# Substitutions in a minibinder against ArsN2

The target is the arsenic resistance N-acetyltransferase ArsN2 from Niveibacterium.

Target sequence: MNTLSIRRANAQDWPAVAALLARNKLPRDGAEAHIDDFFVATLDGGIIGIAGTEMRGSVALLRSVSIDAAHQNGGLGSRLVRHVLADAAARGVQDIYLLTTGAADYFPRLGFAVARREDVPTALLASAEFQGACPCSAKLMHRRLGNAQAKPRIADAVNT

Starting binder: SDNDRDLRDLANFIVEALLPNPSPAALEEGLSEFRELSPEDQEKVAAIVRELIAEHRRRQREQQ

Folding the sequences together gives this model.
Amino acid sequence: MNTLSIRRANAQDWPAVAALLARNKLPRDGAEAHIDDFFVATLDGGIIGIAGTEMRGSVALLRSVSIDAAHQNGGLGSRLVRHVLADAAARGVQDIYLLTTGAADYFPRLGFAVARREDVPTALLASAEFQGACPCSAKLMHRRLGNAQAKPRIADAVNT
Amino acid sequence: SDNDRDLRDLANFIVEALLPNPSPAALEEGLSEFRELSPEDQEKVAAIVRELIAEHRRRQREQQ
Repeated sequence: MNTLSIRRANAQDWPAVAALLARNKLPRDGAEAHIDDFFVATLDGGIIGIAGTEMRGSVALLRSVSIDAAHQNGGLGSRLVRHVLADAAARGVQDIYLLTTGAADYFPRLGFAVARREDVPTALLASAEFQGACPCSAKLMHRRLGNAQAKPRIADAVNT
Repeated sequence: SDNDRDLRDLANFIVEALLPNPSPAALEEGLSEFRELSPEDQEKVAAIVRELIAEHRRRQREQQ
């Protein structure tokens, strides 16, 4: 029986996380310091996926989304990212960003849109990903997290 | 299709938010996405969620 589980990461996970990142050619720089804000997917106790954030006040950088090659076609990446987004929103993050060189289809479907590199919040410039760990050609993507107090809105789109 | 796979991914996430231990933050994220779907896609997700929950309950009964 194969047991798939998604849970928050901890420091003891780092060796397995680092190995997964290395196999998938993703930067490890700066990630260990934020390991407690990461989530892992495990299959029978073995780590097969990772995603996490660097939280910096009300903004965060989504990083290190990585799935073991044997499991990449099962939607696990989008599920991990959903867990990360939910955690970030619950902790008061209002805007989340990521850098990507690929065209992963699920980031747009999860509400991320391309943003201009010059619009990156200054708080995120301290991240190793902006200090050289990611190529300058990487695209910046952004999502507003749904923590607005926009509860009972009376009007809808009738103002068009 | 890609849309059907996306709906199944959302359904799986919603069930993960409920079982085995409810996570209010994850559930709110899943429901927020759910509410933005068309009524047709909402019905598809709801059906998959019901299927996954029923399967979970069958497995628990069979383990006794």

Every structure and binding outcome here is predicted by computation, not measured.

## The binder's first helix

Problem 1. The starting binder is the template, the best design so far. Does lysine in place of its Glu16 improve predicted binding, or is it a liability?

Solution. It is a large liability, leaving no reliable pose. Glu16 forms a salt bridge with target Arg79 and a hydrogen bond with target His83. Lysine reverses the charge, probably turning attraction into repulsion.

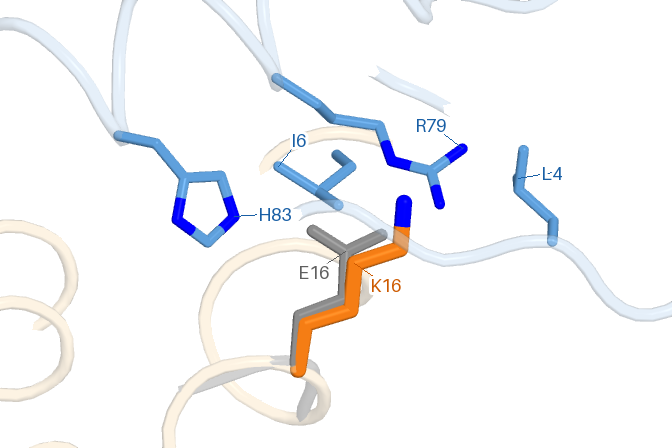
Lysine in place of Glu16, overlaid on the template near target Arg79 and His83, with the old side chain gray, the new orange and the target blue. The close-ups each come from a single predicted structure, whose polar contacts are dashed; the description keeps to bonds found in a majority of the models.

Problem 2. Is any binding benefit predicted from isoleucine in place of binder Arg5?

Solution. None: the variant fares far worse, and its placement becomes uncertain. Arg5 sits near the like-charged target Arg109, so removing its charge might seem helpful. The contacts do not explain the loss.

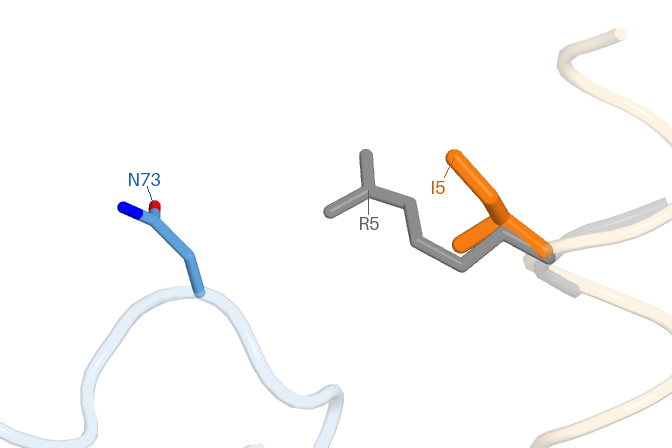
Isoleucine in place of Arg5, overlaid near target Asn73.

Problem 3. If I give the binder threonine in place of Asp6, aspartate in place of Leu10, tyrosine in place of Phe13 and methionine in place of Glu16, does predicted binding go down?

Solution. Yes, steeply, with no dependable complex. Asp6 and Glu16 pair with target Arg109 and Arg79, while Leu10 and Phe13 rest against target Arg82. Losing those acids or making the nonpolar patch more polar could be responsible.

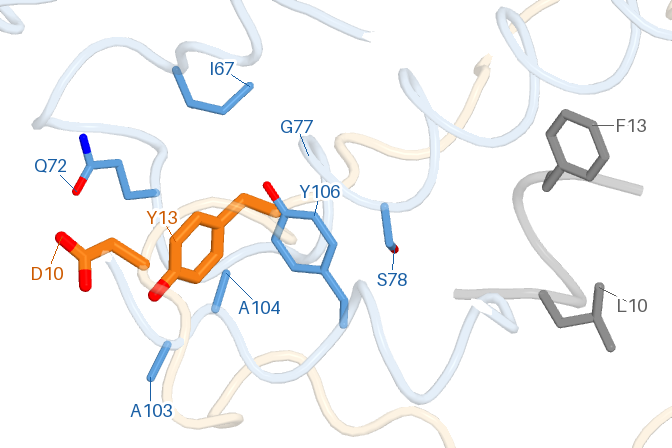
Tyrosine in place of Phe13 and aspartate in place of Leu10, overlaid near target Gln72, Ser78 and Tyr106.

## Across the first and second helices

Problem 4. I need a binder at least as good as the template. Does one with isoleucine in place of Arg5, glutamate in place of both Asp6 and Asp9, and isoleucine in place of Glu29 clear that bar?

Solution. Yes, it is predicted to surpass it by far, and becomes the template. The pose shifts, and Ile5 lies against target Gly74. Glu6 touches target Arg109 without the former salt bridge and takes over Asp9's hydrogen bond to target Ser78. The longer Glu9 reaches target Arg79 for a salt bridge.

On helix 2, Ile29 gives up a salt bridge to target Arg143 but nestles among the target's Arg82, Leu85, Ala86 and Arg143, with a backbone hydrogen bond to the last. Binder Ala25 and Ser32 gain contacts, while Asn12 loses target Arg79 and Glu16 loses target His83. No substitution earns sole credit, and Ile5, harmful alone, evidently depends on its company.

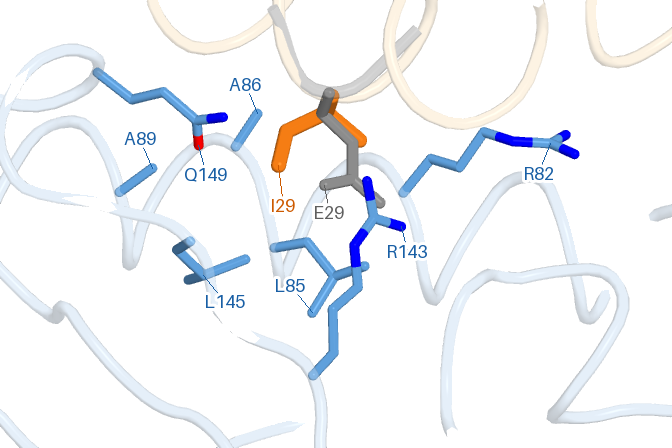
Isoleucine in place of Glu29 among target Arg82, Leu85, Ala86 and Arg143, with the old binder laid onto the new pose.

Problem 5. Would aspartate in place of Ser32, with lysine in place of Glu33, hurt the binder's modelled grip?

Solution. Yes, badly, and the model cannot place it securely. Ser32 hydrogen-bonds to target Arg143, and Glu33 bridges target Arg82 and Arg143. A positive lysine between those arginines is the likelier culprit, though neither change is isolated.

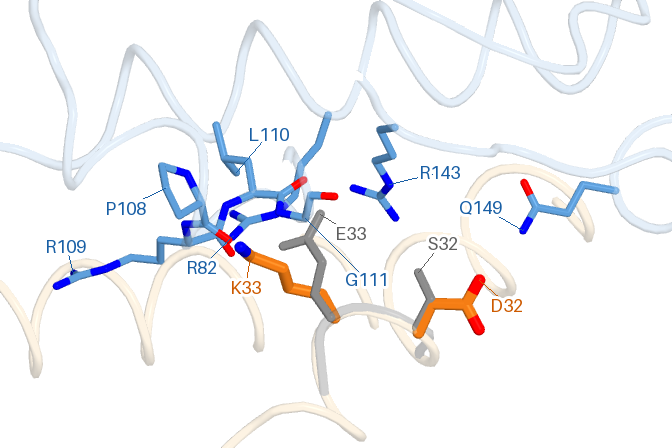
Lysine in place of Glu33 and aspartate in place of Ser32, overlaid near target Arg82 and Arg143.

Problem 6. Do alanine in place of Asp2, leucine in place of both Ile5 and Phe13, and aspartate in place of Glu33 leave the binder's predicted affinity intact?

Solution. No, it drops sharply, without a trustworthy pose. Asp2 has no lasting contact, and position 33 stays acidic. Leucine may fit poorly where Ile5 meets target Gly74, or cover less of target Arg82 than Phe13's ring does.

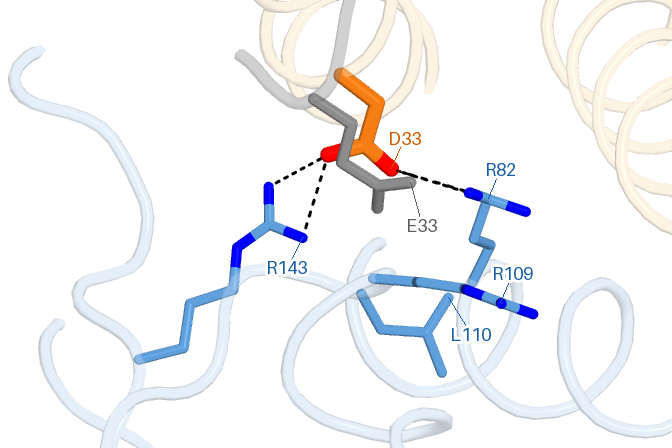
Aspartate in place of Glu33 near target Arg82 and Arg143.

Problem 7. Do asparagine in place of Asp2, alanine in place of Glu6, aspartate in place of Glu16 and arginine in place of Glu33 improve the binder's predicted binding, or are they a liability?

Solution. They are a severe liability, and docking becomes uncertain. Alanine cannot make Glu6's hydrogen bond to target Ser78, the shorter Asp16 may miss target Arg79, and Arg33 would face target arginines. Any of these could contribute.

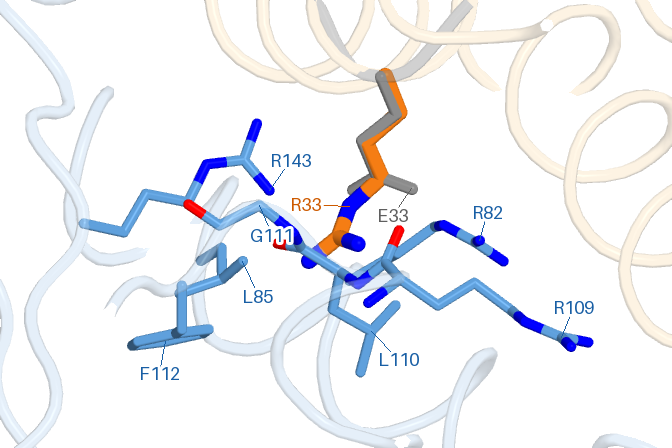
Arginine in place of Glu33, overlaid near target Arg82, Arg109 and Arg143.

Problem 8. Does the binder gain any predicted benefit from tyrosine in place of Phe13, arginine in place of Glu28, leucine in place of Ile29 and histidine in place of Glu33?

Solution. No, it does far worse and finds no convincing position. Glu28 has no steady partner, but the others all touch target Arg82. Histidine removes the negative charge behind Glu33's salt bridges, while Tyr13 and Leu29 may disturb the nonpolar fit.

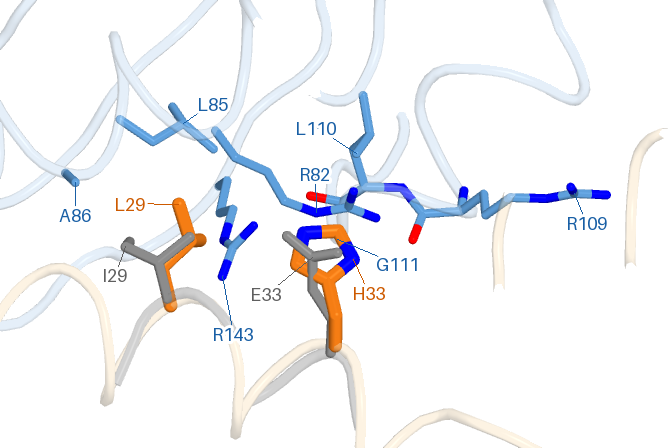
Histidine in place of Glu33 and leucine in place of Ile29, overlaid near target Arg82, Leu85 and Arg143.

Problem 9. If I introduce tyrosine in place of binder Glu9 and phenylalanine in place of binder Ala25, does predicted binding go down?

Solution. Yes, drastically, and the pose is left in doubt. Tyrosine cannot keep Glu9's salt bridge to target Arg79. Ala25 fits against target Ala89 and Ala90, where a ring may be too bulky.

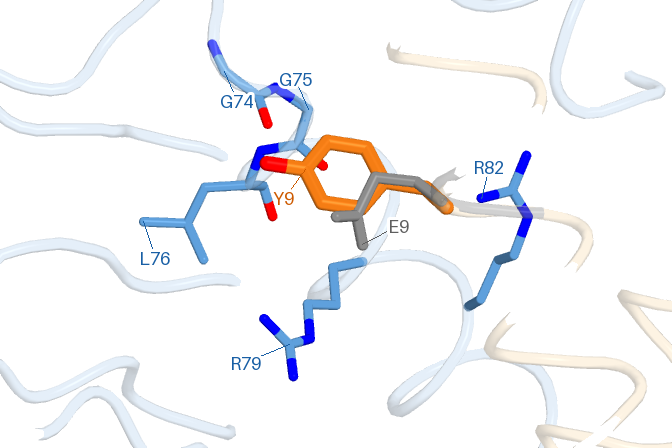
Tyrosine in place of Glu9, overlaid near target Gly75 and Arg79.

Problem 10. I need to match the template at least. Does a binder with tryptophan in place of both Ile29 and Glu33 manage it?

Solution. No, it is predicted to fall far short, with no credible arrangement. Both positions lie against target Arg82 and Arg143. The large rings probably crowd this patch, and Glu33's charge pairing is forfeited.

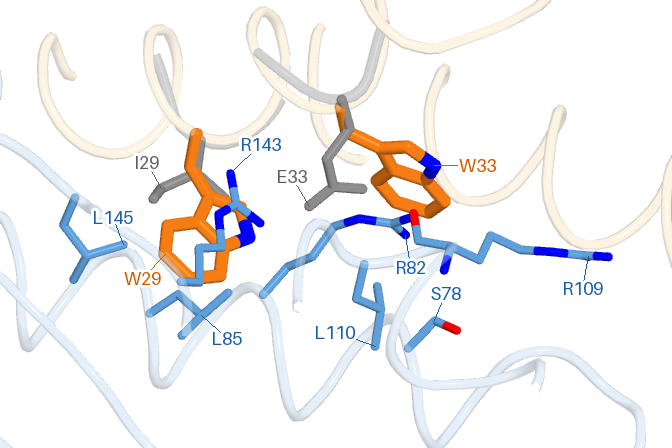
Tryptophan in place of Ile29 and Glu33, overlaid near target Arg82, Leu85 and Arg143.

Problem 11. Would leucine in place of Glu9, with glutamate in place of Ile29, hurt the binder's computed hold?

Solution. Yes, greatly, and no pose stands out. Leu9 cannot pair with target Arg79, and Glu29 returns a charge to the nonpolar surface of target Leu85 and Ala86. The swap plausibly mismatches both sites.

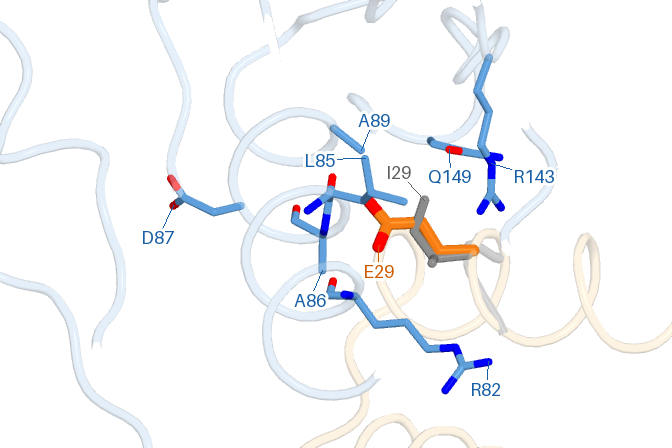
Glutamate in place of Ile29, overlaid near target Leu85, Ala86 and Arg143.

Problem 12. Does aspartate in place of binder Glu33, on its own, leave predicted affinity intact?

Solution. Predicted affinity actually increases, and this variant becomes the template. Asp33 keeps the salt bridges to target Arg82 and Arg143, although Glu33's packing against them and target Leu110 disappears, as does binder Ser32's hydrogen bond. The shorter acid may hold its charge in place with less flexibility. The loss in step 6 therefore probably comes from the accompanying substitutions.

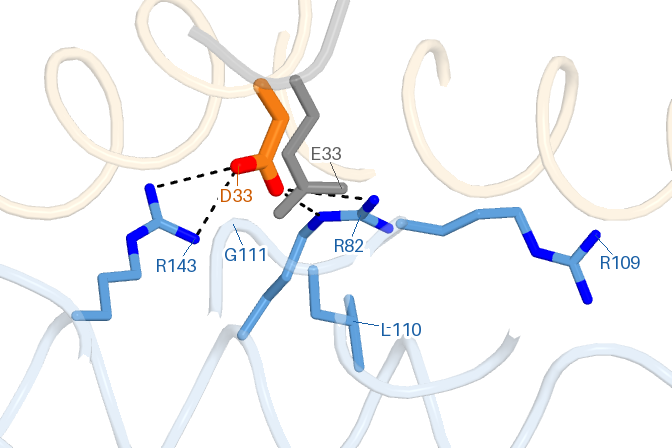
Aspartate in place of Glu33 beside target Arg82, Leu110 and Arg143.

Problem 13. Do lysine in place of binder Glu16 and glycine in place of binder Ile29 improve predicted binding, or are they a liability?

Solution. They are a major liability, leaving the complex unresolved. Lys16 again sets a positive charge by target Arg79. Glycine removes the side chain covering target Arg82, Leu85 and Ala86, and may loosen helix 2.

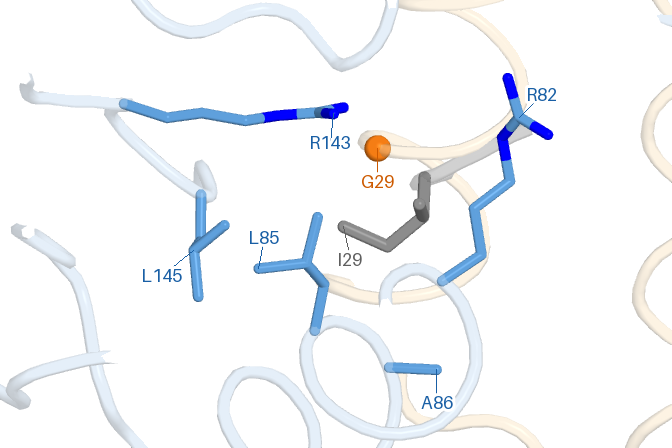
Glycine in place of Ile29, overlaid near target Arg82, Leu85 and Ala86.

## The interface and its surroundings

Problem 14. Is any binding benefit expected from alanine in place of binder Pro20 and asparagine in place of binder Ser23?

Solution. Yes, a predicted benefit, and both carry into the template. Neither position, at the end of helix 1 and in the following loop, contacts the target steadily before or after. The pose shifts and binder Glu6 regains contact with target Arg109, so the effect may be indirect, through how the helices sit.

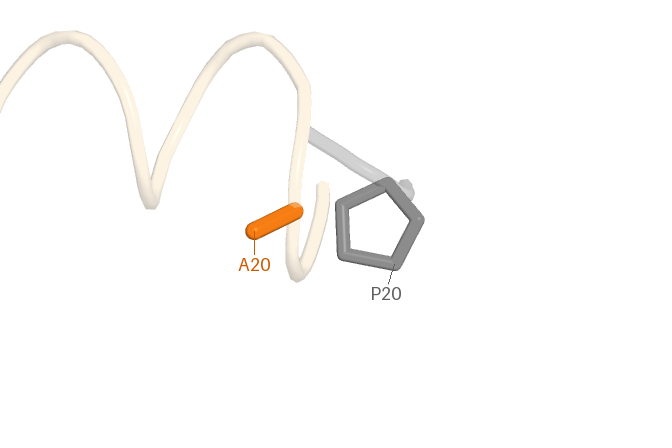
Alanine in place of Pro20, with no target residue close enough to draw.

Problem 15. If I introduce leucine in place of binder Glu9 and asparagine in place of binder Gln42, does predicted binding go down?

Solution. Yes, heavily, and the binder has no well-defined seat. Gln42, on helix 3, has no regular target partner, so suspicion falls on losing Glu9's salt bridge to target Arg79. Steps 9 and 11 fit that reading.

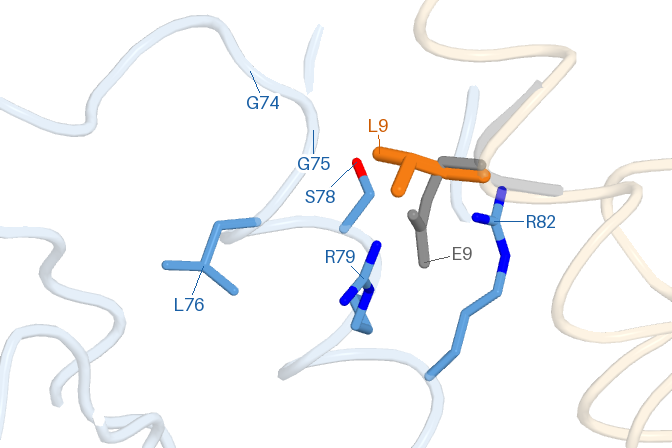
Leucine in place of Glu9, overlaid near target Gly75 and Arg79.

Problem 16. I need a binder no worse than the template. Does glutamine in place of Ile5 meet that standard?

Solution. No, it falls short in the prediction. Gln5 still touches target Gly74, but a flexible, polar side chain probably suits that loop less well than compact, nonpolar isoleucine.

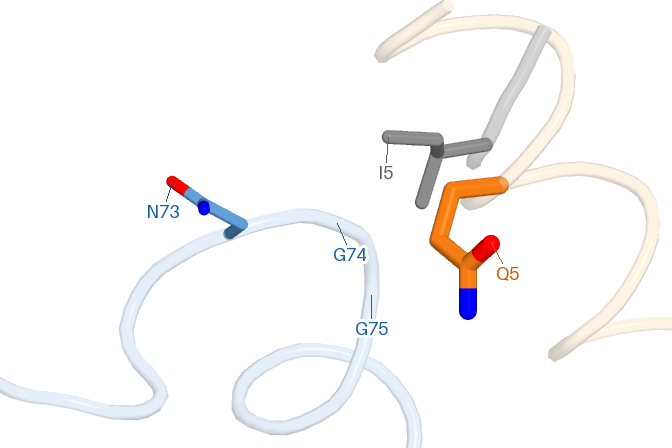
Glutamine in place of Ile5 beside target Asn73, Gly74 and Gly75.

Problem 17. Would lysine in place of Gln42 hurt the binder's grip?

Solution. No, predicted binding holds about steady, and the template keeps Gln42. Neither side chain makes persistent contact with the target, which probably explains why the added charge is tolerated.

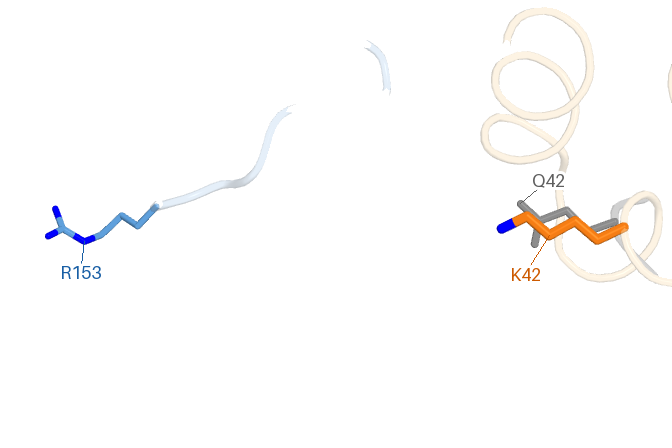
Lysine in place of Gln42 near target Arg153.

Problem 18. Does arginine in place of binder Ile14 leave predicted affinity intact?

Solution. No, it plunges, and the pose becomes unreliable. Ile14 has no stable target contact, so the contacts offer no explanation. Arginine may disrupt packing between the binder's own helices.

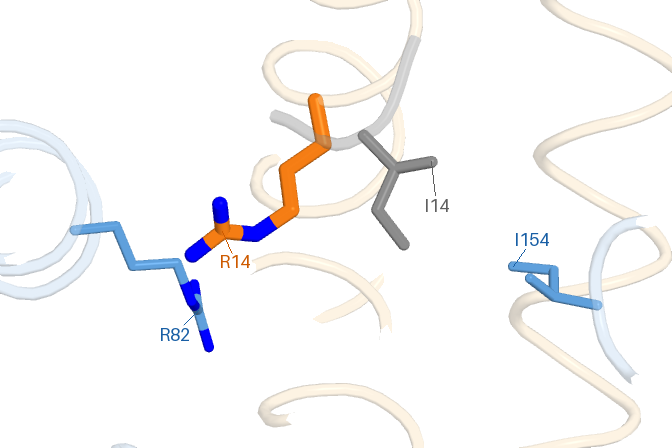
Arginine in place of Ile14, overlaid near target Arg82 and Ile154.

## The whole interface

The best design combines steps 4, 12 and 14. It is predicted to bind far better than the starting binder, with a confidently modelled interface.

Final binder: SDNDIELRELANFIVEALLANPNPAALEIGLSDFRELSPEDQEKVAAIVRELIAEHRRRQREQQ

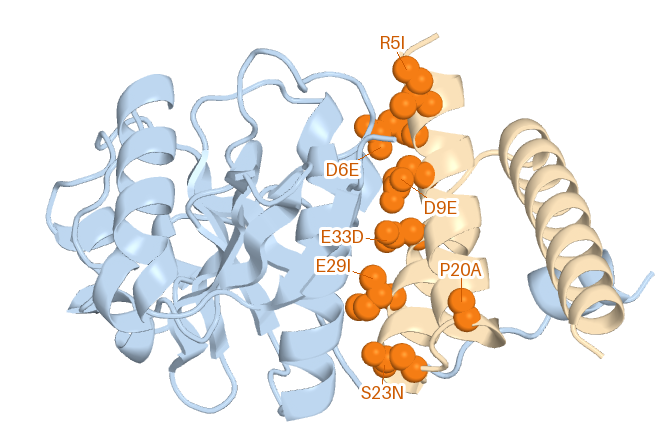
The final complex, with the target pale blue, the binder pale orange and side chains that differ from the start as orange spheres.

The predictions favor acids facing this target's arginines: binder Glu9 for target Arg79, and Asp33, in preference to glutamate, for target Arg82 and Arg143. Binder Glu6 adds a hydrogen bond to target Ser78 and contact with target Arg109.

Among these acids, the models favor nonpolar binder side chains of fitting size: Ile5 at target Gly74, Leu10 and Phe13 along target Arg82, little Ala25 at target Ala90, and Ile29 over target Arg82, Leu85 and Ala86. Several of these preferences rest on grouped substitutions.

The predictions argue against positive charge at binder positions 14, 16 and 33, losing the acid at 9, glutamine at 5, and bulky rings at 25, 29 or 33.